The target was the doublecortin domain of human doublecortin domain-containing protein 2: KSVLVYRNGDPFYAGRRVVIHEKKVSSFEVFLKEVTGGVQAPFGAVRNIYTPRTGHRIRKLDQIQSGGNYVAGGQEAFKKLNYL

The starting binder was an antibody Fv: VH: EVQLLESGGGLVQPGGSLRLSCAASGFTISDYFMSWVRQAPGKGLEWVSSIMWGDGDTYYADSVKGRFTISRDNSKNTLYLQMNSLRAEDTAVYYCAREPVGKQSRKDSMAVWGQGTTVTVSS VL: QAVLTQPASLSASPGASASLTCTLRSGLSFDGYYVYWYQQKPGSPPQYLLRYYSDSKKQQGSGVPSRFSGSKDASANAGILLISGLQSEDEADYYCMIRISVGGVFGGGTKLTVL

Backbone model:
Amino acid sequence: KSVLVYRNGDPFYAGRRVVIHEKKVSSFEVFLKEVTGGVQAPFGAVRNIYTPRTGHRIRKLDQIQSGGNYVAGGQEAFKKLNYL
Amino acid sequence: EVQLLESGGGLVQPGGSLRLSCAASGFTISDYFMSWVRQAPGKGLEWVSSIMWGDGDTYYADSVKGRFTISRDNSKNTLYLQMNSLRAEDTAVYYCAREPVGKQSRKDSMAVWGQGTTVTVSS
Amino acid sequence: QAVLTQPASLSASPGASASLTCTLRSGLSFDGYYVYWYQQKPGSPPQYLLRYYSDSKKQQGSGVPSRFSGSKDASANAGILLISGLQSEDEADYYCMIRISVGGVFGGGTKLTVL
């Protein structure tokens, strides 16, 4: 799977492509680690993944769709912005 | 026509205060990311502060945190920078800028800068 | 803390090309950021030129000629402003900028002289 990941609260970040290799990314926790390294956000570790329009929290790896757009956040609340 | 006009600059002693204004015309100020950027004499550009469209979250450079406050008055379509506890190193031309990003689209290609207003902090 | 480094000056002939570099120091990669470019002529406010993230995510400023273009050099961790077909009016100071969080970080600027 390949997804584009934005940073919560940052409408200027252009997104980072994150590739989900089934052999390498076996759990949602491992996915969060991959996104953390990929986006290198000022808030540090990615703790939450949100949908970009409504901020629905993604909790499972099977909710991640190839070609999808997602917003990575730390512990702060989702901020509704024009990410796309 | 989109325009920004700064005012409120002047000569002030260290420790003093000034309020800069930026009157906007031709667009709605709360629809855009608005910034103050300064330039000390003979120096480069330094971002000072910004205010986000919509809810109006504010952001500050470390050099001005706690001393400067950005705000806007949507009824007057005007951006403000309240500058307190001024220091010699705050001496600069202060520009108001509409960034090429707004509430409607990340694809807005038009940026607008004012002509600047000069702040001189002299002891 | 992020630091953008630009050469202080650059000279090039009319009709030639100038390549202005903007190098990010801080352990961060340019991959995640738009590089914004601004032109400033003496006595005038800065003017937005363009921003560049990738060939598919870029924006030319309103009224900015296509001879101005952006790119990145991943091996140097740098943004690049290319000005082709140099004209005498291109003589100016050029600033790059990135937004790490929401706040801007400007480079120190490059004075381009067209001889």

Heavy and light chain residues carry the prefixes H: and L:, and target residues carry none. Numbering is sequential along each chain. All structures and outcomes described here were computed, not measured.

The site consisted mostly of target loops, chiefly Gly9 to Gly15 and the region from Lys79 to Leu84. In the starting complex, H:Phe33, H:Val101, L:Arg99 and L:Val102 surrounded Phe12, while H:Met52 and H:Trp53 lay against Pro11. H:Asp57 formed a salt bridge with Lys79, H:Arg106 hydrogen-bonded to the target backbone, and the light chain engaged Arg7, Ala14 and Gly15. Each edit was made on the working design, the best obtained so far, and compared with it.

H:Gln104Asp, in CDR-H3, left predicted binding unchanged. The glutamine only grazed Asn82, as did the aspartate, so the shorter, charged side chain apparently had little to gain or lose. The starting Fv remained the working design.

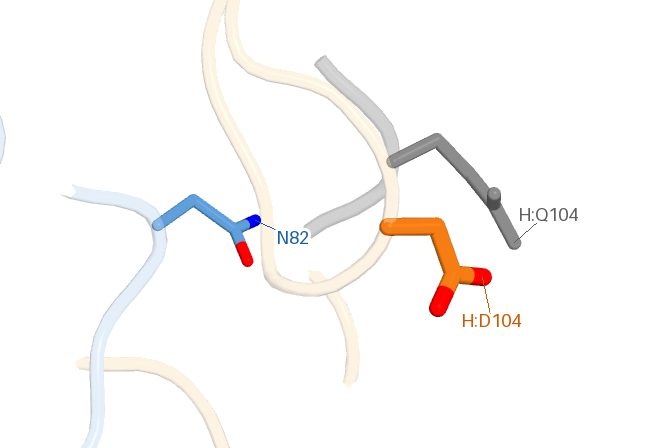
H:Gln104Asp beside Asn82, with the old side chain in gray, the new one in orange and the target in blue. Only one of the repeated predictions is pictured each time, with dashes for its possible hydrogen bonds; the discussion ignores those that don't recur across predictions.

H:Met52Leu, in CDR-H2, scored level with the working design and was not kept. Methionine had rested against Pro11, whereas the branched leucine met Lys79. H:Val101 picked up a contact with Pro11, which may have compensated, although H:Arg106 lost its hydrogen bonds to the Pro11 and Tyr83 backbone.

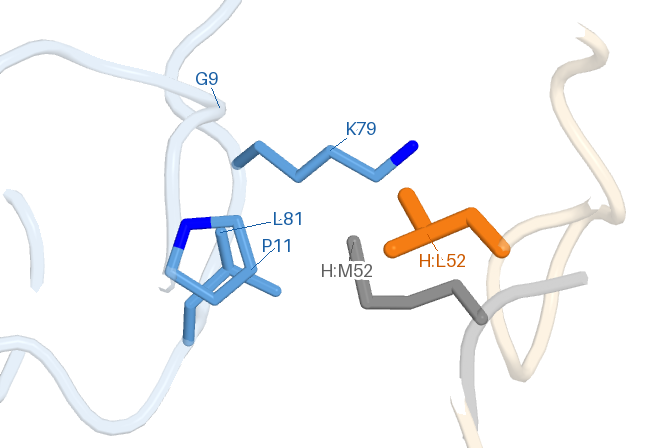
H:Met52Leu with Gly9, Pro11, Lys79 and Leu81 of the target.

With L:Tyr36Met in CDR-L1, the design was about as likely to bind, by the model, and the tyrosine stayed. Its ring had made only marginal contact with Phe12, and methionine made no consistent contact. The pose shifted, bringing H:Gly102 and H:Lys103 onto the target while H:Val101 left Phe12, an exchange that appeared to balance out.

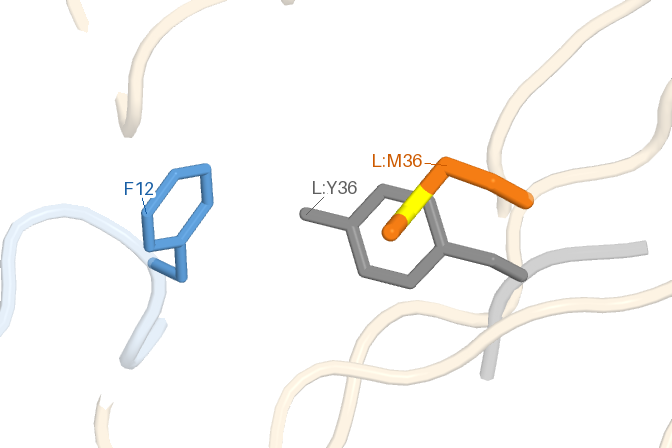
L:Tyr36Met near target Phe12.

L:Tyr53Phe, in CDR-L2, had no clear effect on predicted binding and was set aside. Removing the hydroxyl eliminated a hydrogen bond to the Gly15 backbone, but the ring still lay against Ala14. That bond therefore seemed dispensable, although CDR-H3 contacts were also rearranged.

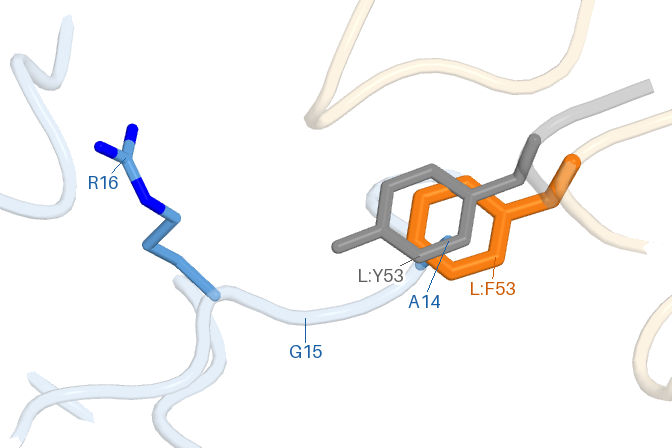
L:Tyr53Phe alongside Ala14, Gly15 and Arg16.

H:Met52Glu underperformed in silico and was rejected. Glutamate traded the nonpolar contact with Pro11 for a salt bridge to Lys79, and H:Arg106 lost its hold on Tyr83. Since leucine had also left Pro11 without penalty, the charge was the likelier problem. A carboxylate is costly to remove from water, and Lys79 already had a partner in H:Asp57.

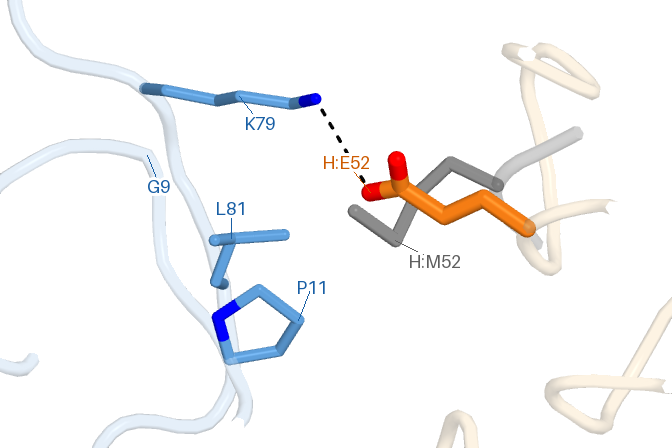
H:Met52Glu among Gly9, Pro11, Lys79 and Leu81.

Predicted binding was unchanged by H:Phe33Tyr in CDR-H1, which was not adopted. Both rings sat against Phe12, suggesting that the aromatic contact mattered and the hydroxyl was merely tolerated. Elsewhere, H:Tyr59 gained a hydrogen bond to Lys79, while H:Arg106 gave up some of its backbone bonds.

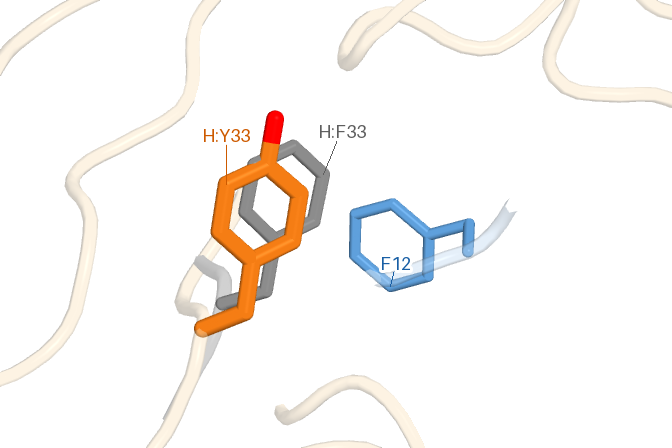
H:Phe33Tyr next to target Phe12.

H:Arg106Phe, in CDR-H3, was expected to reduce affinity and was discarded. Arginine had hydrogen-bonded to the backbone of Pro11, Tyr13 and Tyr83, linking the two main segments of the site. Phenylalanine lay against Pro11, Phe12 and Asn82 but could donate no such bonds. The contact of H:Trp53 with Leu81 and the bond from L:Lys57 to Ala14 also disappeared, and the added packing evidently did not repay these losses.

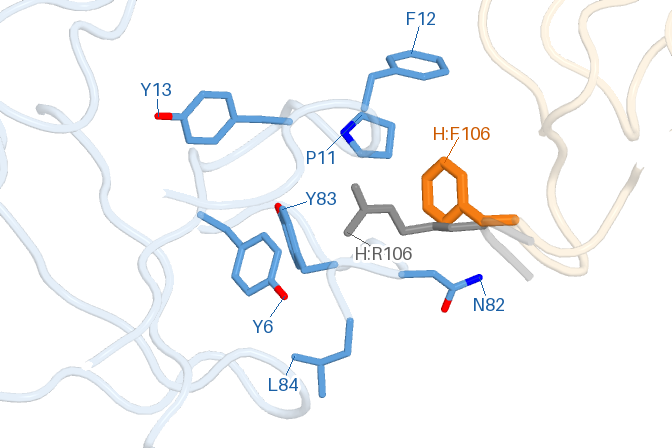
H:Arg106Phe with Pro11, Phe12, Tyr13, Asn82 and Tyr83.

L:Tyr53His improved predicted binding and became part of the working design. Histidine kept the contact with Ala14 without the tyrosine's bond to Gly15, and H:Arg106 gained a contact with Leu84. Phenylalanine had made the same local contact to no benefit, so the contacts did not fully explain the result. A smaller, polar ring may have suited this stretch of target backbone better.

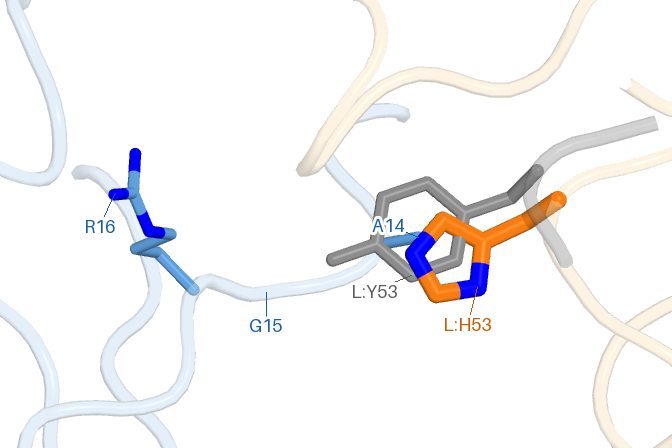
L:Tyr53His alongside Ala14, Gly15 and Arg16.

L:Lys57Phe, also in CDR-L2, scored below the new working design and was dropped. The lysine had hydrogen-bonded to Tyr6 and the Ala14 backbone, whereas phenylalanine only leaned on Leu4. CDR-L1 loosened as well, losing packing at Arg7 and Arg16 and the backbone bond between L:Gly32 and Ala14. A flexible hydrogen-bond donor seemed to fit here better than a nonpolar ring.

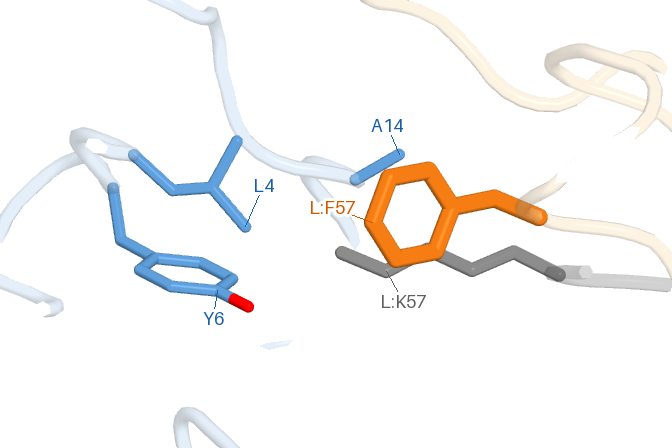
L:Lys57Phe with Leu4, Tyr6 and Ala14.

L:Ser29Trp, in CDR-L1, slightly outperformed the working design in silico and was carried forward. Serine had made no lasting contact, while the large indole reached Arg16 and Gln40. The backbones of L:Trp29 and L:Gly27 also hydrogen-bonded to Gln40. H:Trp53 lost Leu81 and H:Arg106 lost Asn82, which may have limited the benefit.

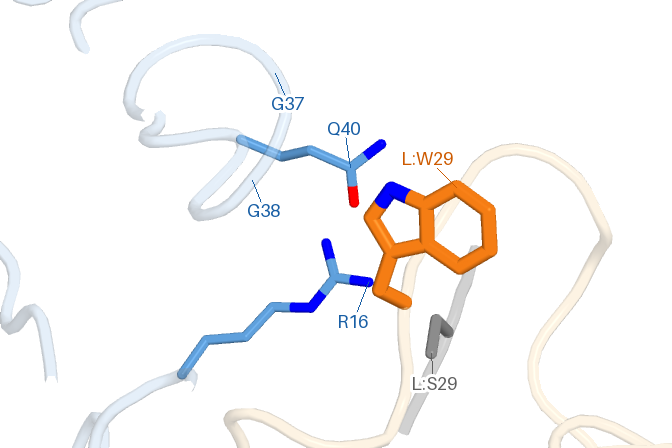
L:Ser29Trp near Arg16, Gly37, Gly38 and Gln40.

L:Trp29Leu was not expected to alter affinity, so the tryptophan remained. Leucine touched Gly38 in place of Arg16 and preserved both the packing and the backbone bond at Gln40. An aromatic ring thus appeared unnecessary at this position.

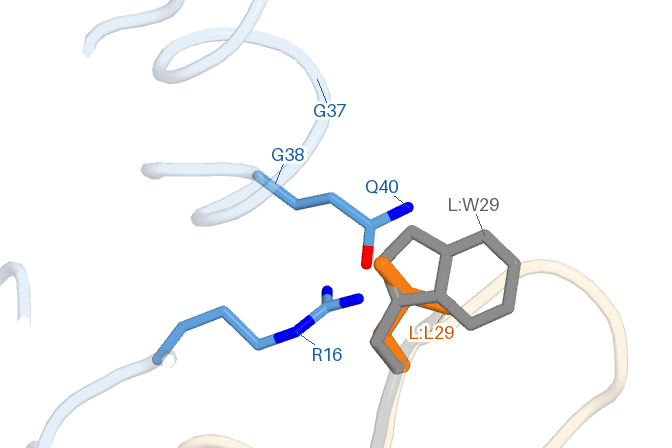
L:Trp29Leu near Arg16, Gly37, Gly38 and Gln40.

H:Gly102Pro, in CDR-H3, made the design more likely to bind, by the model, and was adopted. Glycine had no stable contact, but the proline ring settled against Phe12. H:Val101 gained Pro11, H:Lys103 reached Leu84 and H:Trp53 returned to Leu81, at the cost of CDR-L2 hydrogen bonding, including that of L:Lys57 to Tyr6. Besides adding nonpolar surface, proline restricts the backbone and may have held the loop in a shape that fitted the site.

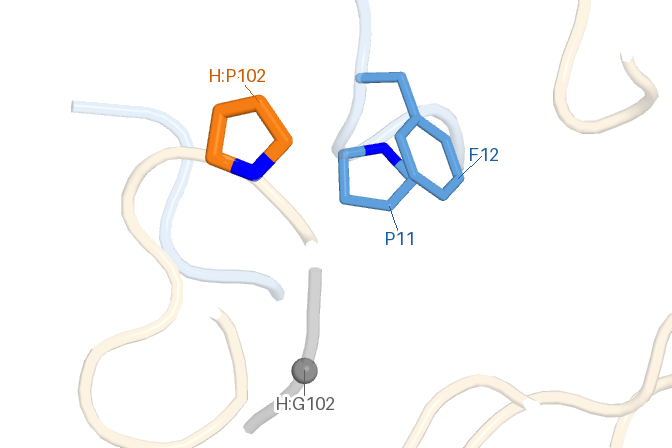
H:Gly102Pro beside Pro11 and Phe12, with the old binder superimposed on the new pose.

L:Arg99Tyr, in CDR-L3, performed on a par with the updated working design in silico and was not kept. Both residues lay against Phe12, which suggested that the arginine was contributing packing surface more than charge. New contacts from H:Met52 to Lys79 and from H:Lys103 to Asn82 brought no evident advantage.

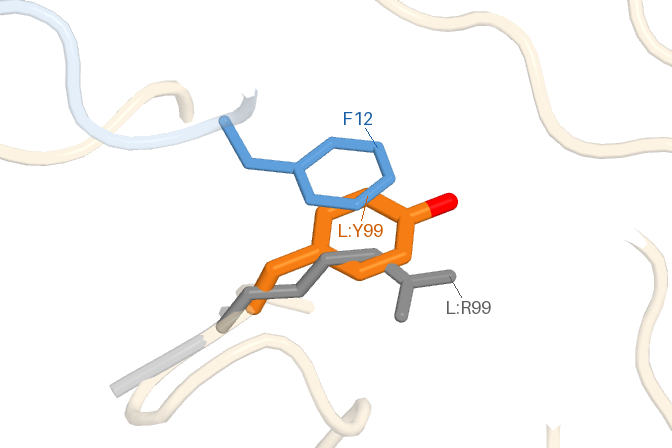
L:Arg99Tyr next to target Phe12.

H:Gln104Ser scored about the same, and glutamine was retained. By this stage the glutamine touched Pro11 and Asn82 and hydrogen-bonded to the Asn82 backbone. Serine lost the packing but bonded to Asn82 through its own backbone. Neighboring H:Lys103 spread onto Tyr6 and Asn82, perhaps making up the difference.

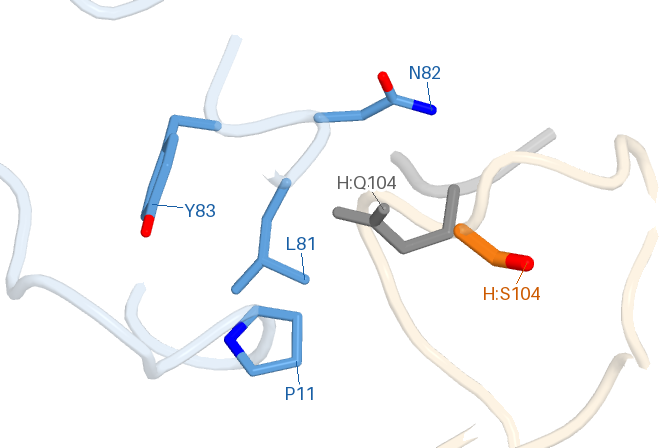
H:Gln104Ser with Pro11, Leu81, Asn82 and Tyr83.

H:Lys103Arg left predicted binding where it was and was not carried forward. Arginine kept the contact with Leu84, added hydrogen bonds to the backbone of Pro11, Tyr13 and Tyr83, and bonded to Asn82 through its main chain. Only the packing of L:Asp31 against Arg16 was lost, so the contacts did not readily explain the lack of benefit.

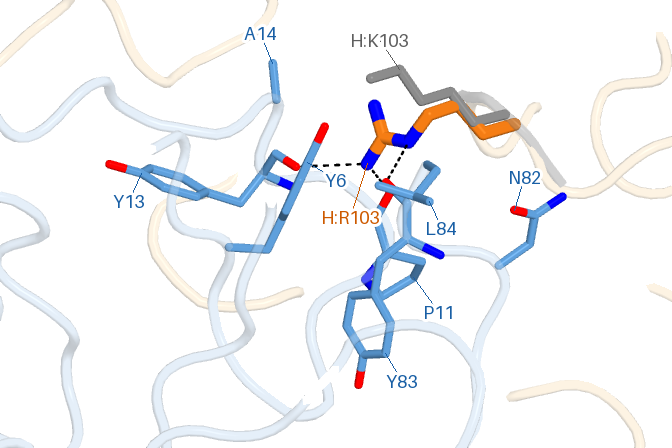
H:Lys103Arg among Pro11, Tyr13, Asn82, Tyr83 and Leu84.

The reversion L:Trp29Ser scored level with the working design, which kept its tryptophan. Serine gave up the contacts with Arg16 and Gln40, and the bond from L:Gly27 to Gln40 went with them, while H:Met52 gained Lys79. The slight advantage of tryptophan was no longer apparent with H:Pro102 present, suggesting that this patch contributed little.

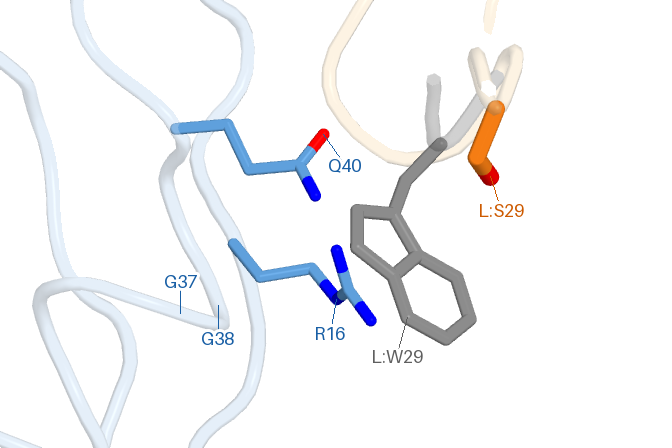
L:Trp29Ser near Arg16, Gly37, Gly38 and Gln40.

L:Tyr33Asp, in CDR-L1, reduced predicted binding and was rejected. Tyrosine had hydrogen-bonded to Arg7 and lain against both Arg7 and Tyr13. Aspartate still touched Tyr13 and formed a salt bridge with Arg7, but no longer packed along it. Despite new hydrogen bonds elsewhere, H:Trp53 lost Leu81 and H:Val101 lost Pro11. The ring's broad surface was probably worth more than the charge pair.

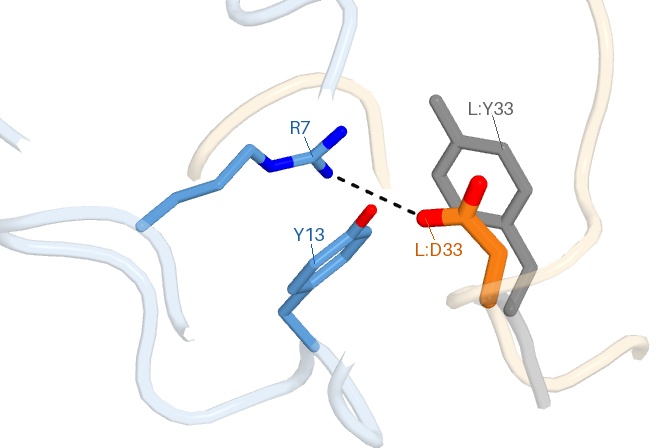
L:Tyr33Asp with target Arg7 and Tyr13.

The best design overall was H:Gly102Pro/L:Ser29Trp/L:Tyr53His, which scored far above the starting Fv and had a confidently predicted interface: VH: EVQLLESGGGLVQPGGSLRLSCAASGFTISDYFMSWVRQAPGKGLEWVSSIMWGDGDTYYADSVKGRFTISRDNSKNTLYLQMNSLRAEDTAVYYCAREPVPKQSRKDSMAVWGQGTTVTVSS VL: QAVLTQPASLSASPGASASLTCTLRSGLWFDGYYVYWYQQKPGSPPQYLLRYHSDSKKQQGSGVPSRFSGSKDASANAGILLISGLQSEDEADYYCMIRISVGGVFGGGTKLTVL

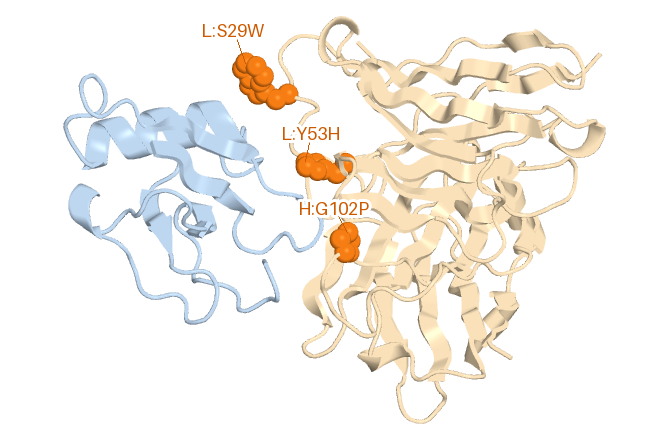
The whole final complex, with the target in pale blue, the binder in pale orange and the side chains changed from the start as orange spheres.

The predictions favored a binder that enclosed target Pro11 and Phe12 in nonpolar surface, supplied by H:Phe33, H:Met52, H:Trp53, H:Val101, H:Pro102, L:Arg99 and L:Val102. Proline was preferred to glycine at H:102, while H:33 and L:99 also accepted tyrosine and H:52 accepted leucine. Around this core, they favored histidine at L:53 against Ala14, lysine at L:57 as a donor to the Ala14 backbone, and tyrosine at L:33 along Arg7. The salt bridge from H:Asp57 to Lys79 was present in the best design but was never tested. L:29, H:103 and H:104 tolerated the alternatives tried.

The edits to avoid, by the model, were of two kinds. One replaced a packing side chain with an acid, as at H:52 and L:33, even though a salt bridge formed. The other replaced a donor to the target backbone with phenylalanine, as at L:57 and H:106, although H:Arg106 was no longer among the contacts of the best design.